# A nanobody interface on CutA

A histidine at the end of a helix marks this site on CutA, the divalent-cation tolerance protein from Parashewanella. Its ring offers both a flat surface and hydrogen-bonding groups, with a loop on one side and a second helix nearby. The binder is a 114-residue nanobody (VHH). All structures here are computed, and every gain, loss or lack of change is likewise an estimate, not a measurement.

Target sequence: MISTDKQLHLLITSVADLDQAKTLAKLLVNSKLAACVQCYPQVSSIYLWKGEICEDQEVILHIKCLKKHMPKLEKLIENHHPYDTPELIALPIDQSSEPYLDWIKTSTQP

Starting nanobody sequence: DVQLQESGGGLVQAGGSLRLSCAASGSVDKFLNMGWWRQAPGKEREFVARISINGVIRLADSVKGRFTISIDSAENTLALQMNRLKPEDTAVYYCFATLGREYWGQGTQVTVSS

Co-folded model of the target and the binder:
């Protein structure tokens, strides 16, 4: 395991179903701004909205990318996400195997 | 491969209306988003309006209250109704759609004279 020096990030967003998730994931990968998108189906999202408990079924997208591409990736998601106010959060990945970090770097040259 | 074709552009006086249409070779119900961007001479392309597969509509602030976006599934078209047009609305209007990649039309010219 090597330090990524905060170069590697995980972006997290969610959509209503697997077909929408795959469509968005392909857009992000085809742009070469994301190296890989993993889709996690069948999550329940529970939250308050206008004073009411809401429960939605969603698909979570885990998006592997480099920090330097995040501004363009954020804009691409903002422009194409099917929600009005989508979840979009980022986590730095502190350590990675060296071959994996190298693969992400070679895979994300837009 | 998806093809998008705009129509309905033209010359109109300020305060007038135009309706743009975008015909798609794929089903309009399958796109994650469809919408409109525009580009005035010497300026960058800017967002105008979009409608998502979930029916969520977003409009640029500069066109809220004047423009309406809609999908006609029976005609398989996307429409932009533009009312109370201003000279600053003069631009080439591009239809776009998202289905695993971005698809763009060729553009249609809208010119608003004072």
């Amino acid at each position: 395991m090597i330090s990524t020096d905060k170069q590697l990030h995980l972006l997290i967003t969610s959509v209503a179903d697997l077909d929408q998730a795959k469509t968005l994931a392909k857009l992000l990968v085809n742009s070469k701004l994301a190296a890989c998108v993993q889709c996690y189906p069948q999550v329940s999202s529970i939250y308050l909205w206008k004073g009411e408990i809401c429960e939605d079924q969603e698909v979570i997208l885990h998006i592997k990318c480099l920090k330097k591409h995040m501004p363009k990736l954020e804009k691409l998601i903002e422009n194409h996400h099917p929600y009005d106010t989508p979840e979009l959060i980022a986590l730095p990945i502190d350590q990675s195997s060296e071959p994996y970090l190298d693969w992400i770097k070679t895979s994300t040259q837009p | 491969d998806v093809q998008l074709q705009e129509s309905g552009g033209g010359l109109v006086q300020a305060g007038g209306s135009l309706r743009l249409s975008c015909a798609a070779s794929g089903s309009v119900d399958k796109f994650l988003n469809m919408g409109w961007w525009r580009q005035a001479p010497g300026k960058e392309r800017e967002f105008v309006a979009r409608i998502s597969i979930n029916g969520v509509i977003r409009l640029a602030d500069s066109v809220k209250g004047r423009f309406t976006i809609s999908i006609d599934s029976a005609e398989n078209t996307l429409a932009l109704q533009m009312n109370r047009l201003k000279p600053e609305d003069t631009a080439v209007y591009y239809c776009f759609a998202t289905l695993g990649r971005e698809y763009w039309g060729q553009g249609t010219q809208v010119t608003v004279s004072s």

Numbering runs sequentially along each chain, without an antibody scheme. The histidine is target H80, and the site spans target residues 16–30 and 76–84. All mutations are in the nanobody. Each round is compared with the parent sequence, meaning the best design up to that point.

## CDR2 and CDR1 contacts

Round 1 introduces R58V in CDR2, which ranks worse than the parent sequence. R58 forms a salt bridge with target D84 and a hydrogen bond to its backbone. The valine variant has no reliably modelled binding arrangement. A short, uncharged side chain can supply neither interaction, which probably explains the decline, and arginine stays.

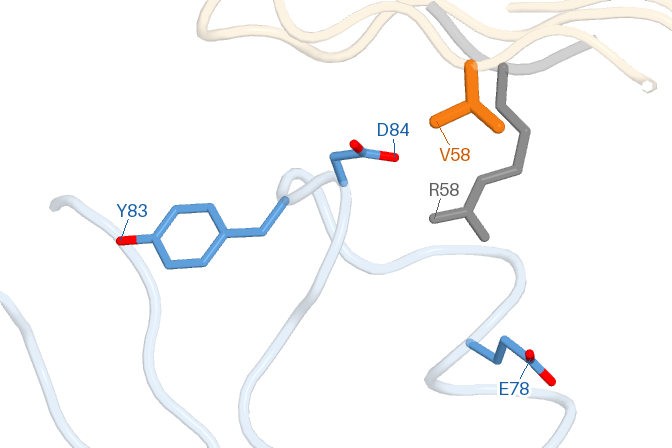
R58V near target E78, Y83 and D84, with the old side chain in gray, the new one in orange and target residues in blue. These views use one predicted model apiece and draw its polar contacts as dashes; the text goes by what most predictions agree on, which may be fewer bonds.

In round 2, N54Y is predicted to be harmful. N54, also in CDR2, hydrogen-bonds to target Q20, a natural pairing of two amides. With tyrosine, the placement of the nanobody becomes uncertain. The ring may be too bulky, or may hold its hydroxyl too far out to replace that bond. The mutation is dropped.

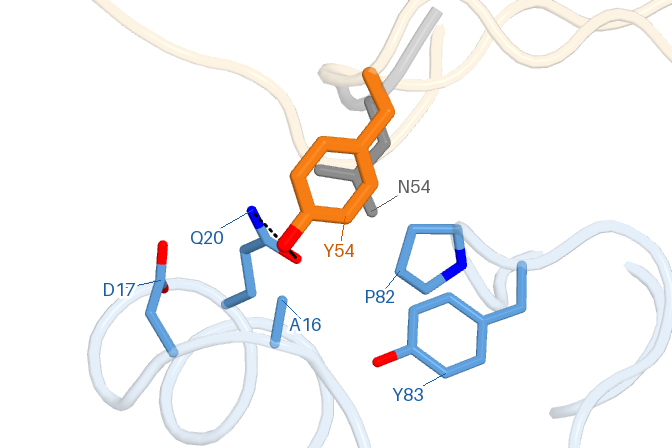
N54Y with target A16, Q20, P82 and Y83.

L32E, the CDR1 mutation of round 3, ranks worse. The leucine lies against target Q20, T23 and L24 on one helix and P82 in the loop, spanning the two parts of the site. No dependable complex emerges for glutamate, plausibly because a charge is costly to bury against this largely nonpolar patch. Leucine is retained.

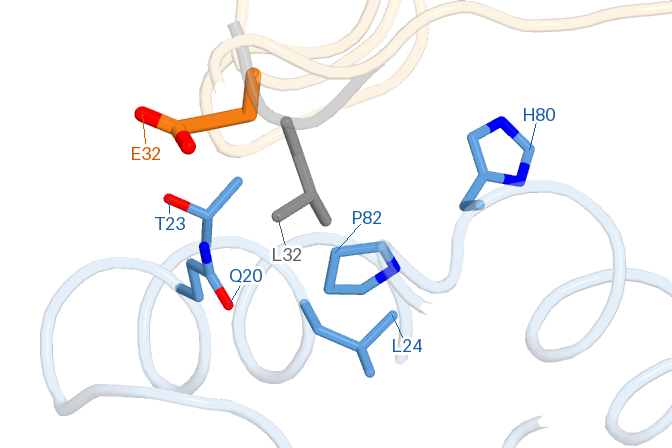
L32E among target Q20, T23, L24, H80 and P82.

## CDR3 and the CDR2 arginines

Round 4 brings G100W in CDR3, and the variant ranks better. G100 uses its backbone to hydrogen-bond with target N30 and the backbone of L27. W100 instead rests against target K26 and N30. The broad indole presumably covers enough helix surface, including the aliphatic part of the lysine, to outweigh those bonds. This variant becomes the parent sequence.

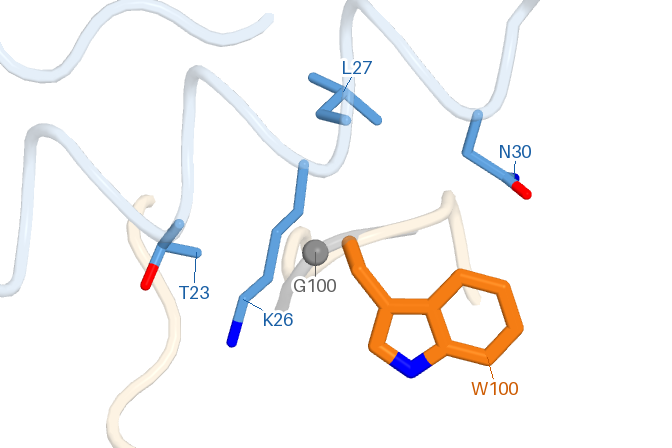
G100W beside target T23, K26, L27 and N30.

R58G is predicted to be very harmful in round 5. In the current parent sequence, R58 hydrogen-bonds to the backbone of target D84. Glycine removes the side chain, and the model no longer settles on a trustworthy complex. Together with valine, this suggests that the position needs arginine's reach and hydrogen-bond donors. R58 remains.

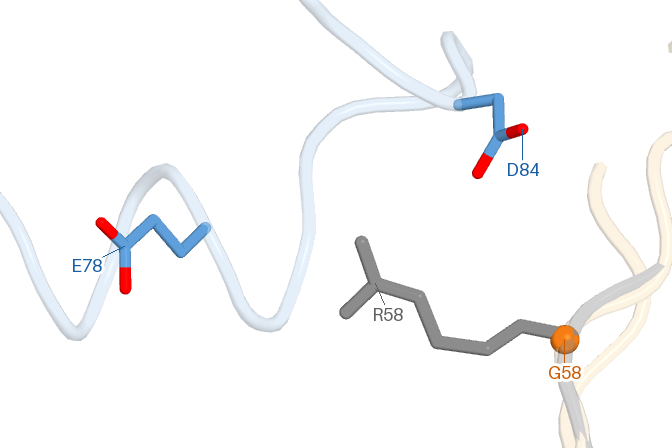
R58G, with the variant overlaid on the earlier design's pose, near target E78 and D84.

In round 6, R101L is predicted to be harmless, with no clear benefit. R101 in CDR3 only grazes target L27 and N30. Leucine makes contact with N30 and nanobody L99 meets target T23, but W100 loses its own contact with N30. The loop seems to redistribute contacts without a net gain, so the parent sequence stands.

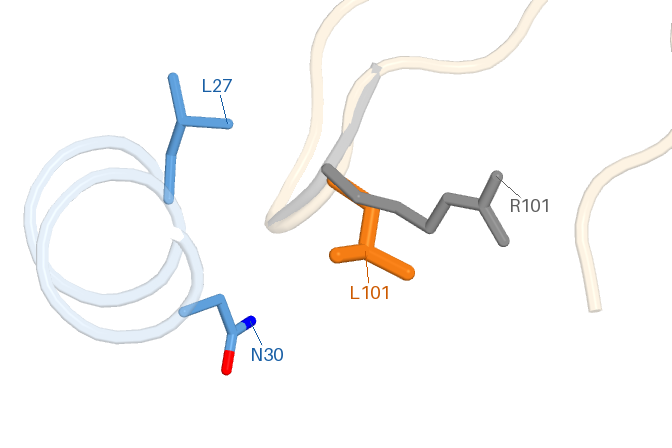
R101L next to target L27 and N30.

The round 7 mutation, R50F in CDR2, ranks worse. R50 hydrogen-bonds to the backbone of target E78 and N79, near the end of the helix carrying H80. Helix ends expose carbonyl oxygens that suit a positively charged donor. Phenylalanine cannot donate such bonds, a likely reason why its complex is not modelled with confidence. It is not kept.

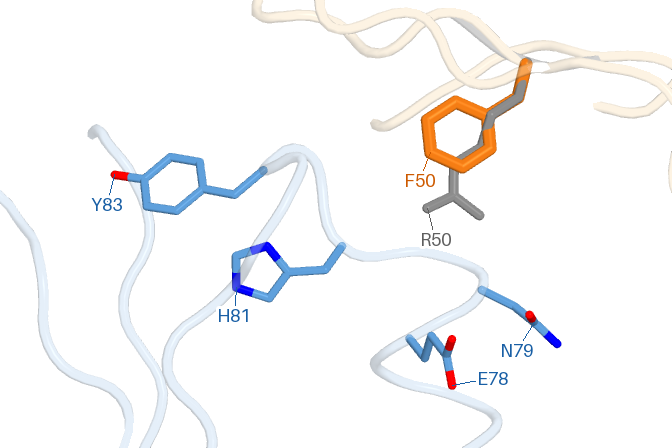
R50F facing target E78, N79, H81 and Y83.

## Around target H80 and its neighbours

Round 8 tests E102I in CDR3, which ranks far better. E102 both touches target H80 and hydrogen-bonds to it, while isoleucine keeps only the nonpolar contact. Elsewhere in the nanobody, F96 picks up contact with H80 and N33 gains a bond to the backbone of target H81. A hydrophobic neighbour may suit the histidine ring better than a carboxylate that must shed water to approach it. I102 joins W100 in the parent sequence.

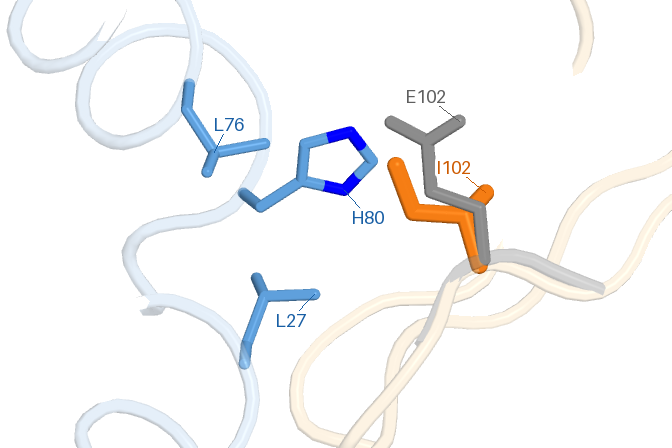
E102I with target L27, L76 and H80.

R101Y leaves the ranking essentially unchanged in round 9. Where arginine skims target L27 and N30, tyrosine lies against N30. Nanobody L99 gains contact with target T23 and I102 with target L27, while W100 loses N30. As with leucine, the changes appear to cancel, and R101 is kept.

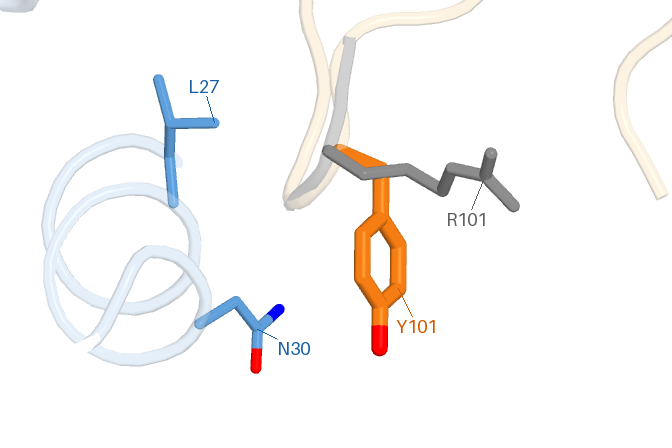
R101Y beside target L27 and N30.

In round 10, the CDR1 mutation N33V is predicted to be helpful. N33 hydrogen-bonds to the backbone of target H80 and H81, whereas valine sits against H80 without those bonds. The nanobody's arginines gain backbone bonds: R50 to target N79 and H81, and R58 to target E78. A compact nonpolar residue may fit the histidine well while letting R50 take over the nearby backbone. V33 is carried forward with W100 and I102.

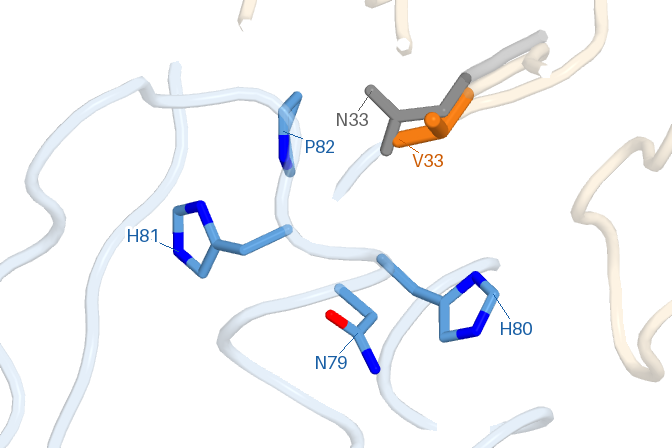
N33V near target N79, H80, H81 and P82.

S52Y ranks far worse in round 11. S52 in CDR2 touches target P82 and hydrogen-bonds to its backbone. Tyrosine loses that bond but spreads over target P82, Y83 and D84, and nanobody I53 also reaches P82. R50 gains a different bond to target N79 but loses its backbone bonds to E78, N79 and H81. The larger ring apparently disrupts a polar network worth more than the added contact surface, so serine stays.

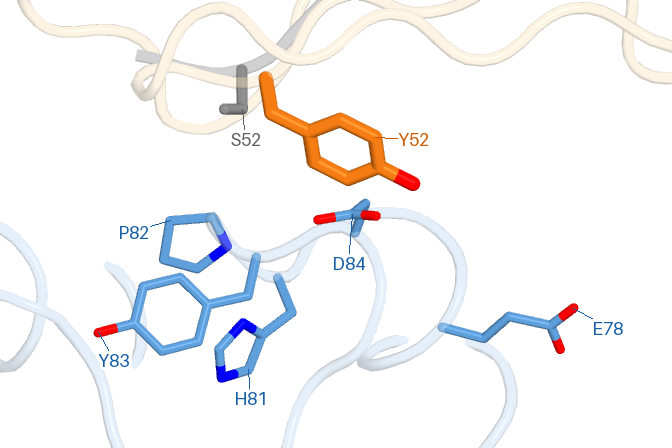
S52Y alongside target E78, H81, P82, Y83 and D84.

## CDR3 and CDR1 against the two helices

Round 12 makes the reversion W100G, which is predicted to be strongly harmful. Glycine recovers its backbone bonds to target L27 and N30, but the tryptophan's contacts with K26 and N30 disappear. Nanobody R50 also loses its bond to the backbone of target E78. This agrees with round 4, now in the presence of V33 and I102, and W100 is retained.

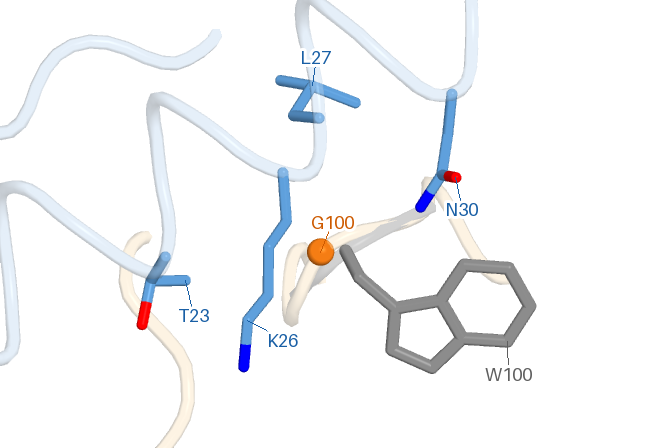
W100G with target T23, K26, L27 and N30.

In round 13, R101Y is applied to the parent sequence that now includes V33, and it ranks about the same. Tyrosine again replaces arginine's glancing contacts with firmer contact on target N30, and W100 again loses that residue. Positions 100 and 101 may be competing for one surface. The parent sequence is unchanged.

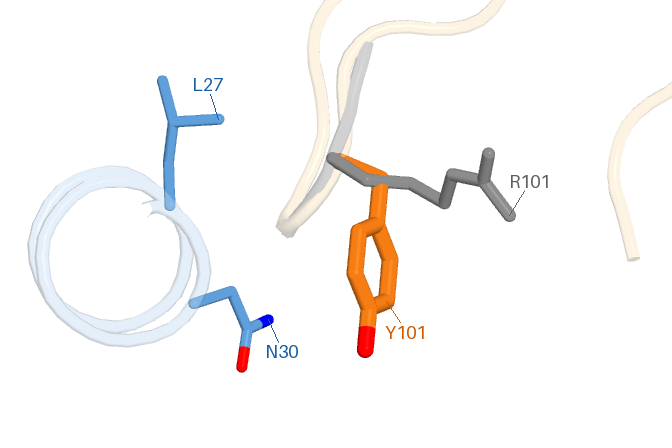
R101Y close to target L27 and N30.

L32G, in round 14, ranks much worse. Here L32 covers target Q20, T23 and L24, and with glycine there is no credible placement of the nanobody. Removing the side chain probably leaves this patch unfilled and may also loosen CDR1. Leucine stays.

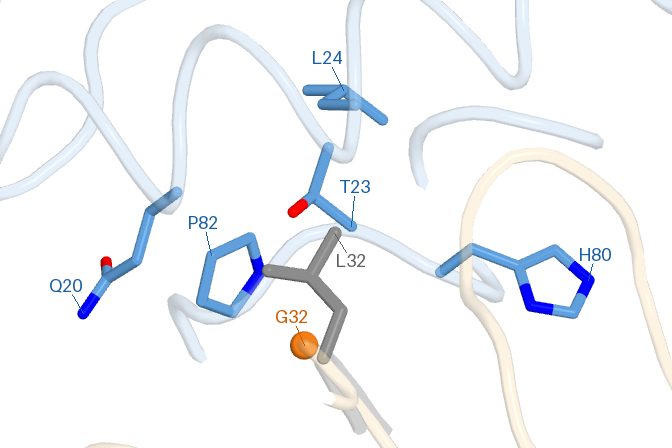
L32G among target Q20, T23, L24, H80 and P82.

Round 15 introduces V33Y, predicted to be highly harmful. Valine's contact with target H80 gives way to a complex too uncertain to interpret. Since the smaller asparagine and valine are both accommodated, tyrosine probably exceeds the available space. V33 is kept.

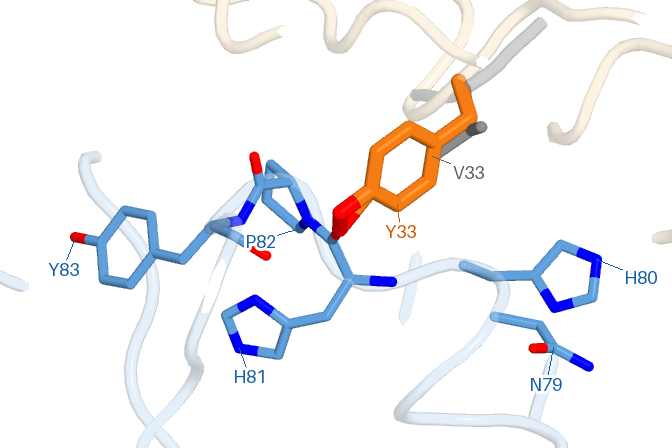
V33Y near target N79, H80, H81, P82 and Y83.

With W100L in round 16, the design ranks far worse. Leucine makes a backbone hydrogen bond to target N30 but does not reproduce the tryptophan's packing against K26 and N30. Hydrophobicity alone therefore seems insufficient, and the glycine and leucine results both point to the value of a large, flat ring. The mutation is discarded.

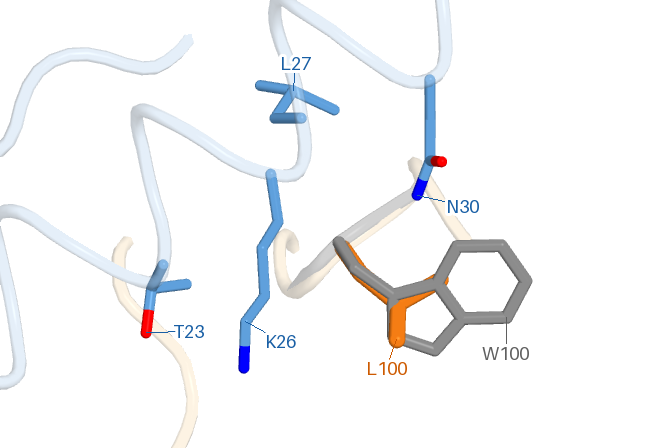
W100L beside target T23, K26, L27 and N30.

In round 17, L32P is predicted to be severely harmful. Of leucine's three target partners, Q20, T23 and L24, proline keeps only T23. Its ring is short and also constrains the backbone. Taken with glutamate and glycine, this suggests a need for a nonpolar side chain long enough to fill the patch, and L32 remains.

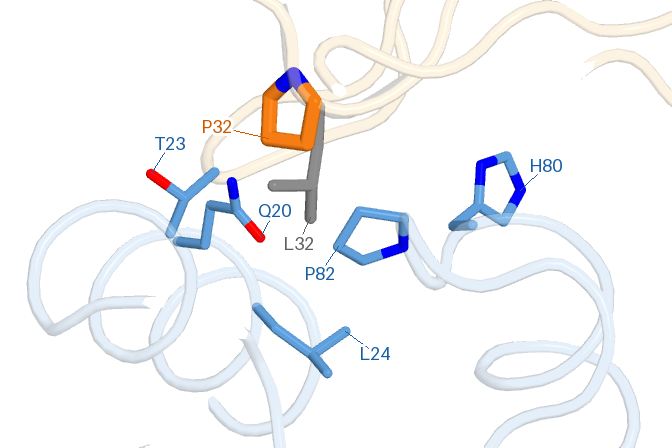
L32P with target Q20, T23, L24, H80 and P82.

## The assembled interface

The best design carries N33V+G100W+E102I. It ranks far better than the starting nanobody, and its interface is predicted with confidence.

Final nanobody sequence: DVQLQESGGGLVQAGGSLRLSCAASGSVDKFLVMGWWRQAPGKEREFVARISINGVIRLADSVKGRFTISIDSAENTLALQMNRLKPEDTAVYYCFATLWRIYWGQGTQVTVSS

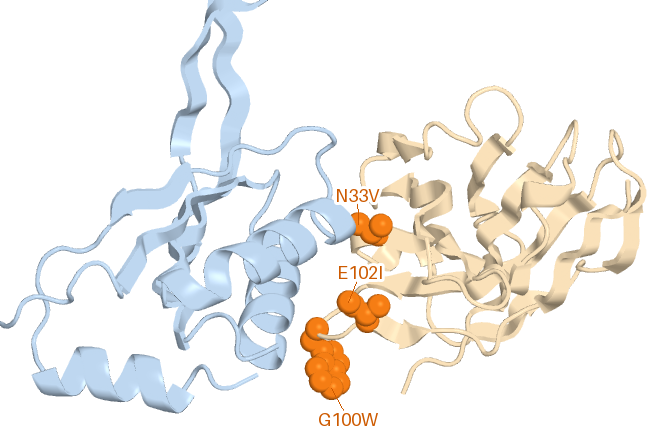
The whole final complex, with the target in pale blue, the nanobody in pale orange and side chains that differ from the start as orange spheres.

The predictions favor a largely nonpolar surround for target H80: a compact valine at nanobody position 33 and isoleucine at 102, alongside F96 and the hydrogen-bonding T98. On the other helix, they favor leucine at 32 against target Q20, T23 and L24, and tryptophan at 100 across target K26 and N30. Position 101 accepts arginine, leucine or tyrosine with little difference.

In CDR2, the predictions favor keeping the polar contacts. R50 bonds to the backbone of target E78, N79 and H81, while R58 pairs with target D84 and reaches the backbone of E78. The smaller S52 and N54 bond to the target's P82 backbone and to Q20, respectively.

The computed results argue against replacing either of these arginines with a nonpolar residue, crowding position 33, 52 or 54 with tyrosine, shrinking W100, or putting a negative charge, glycine or proline in place of L32.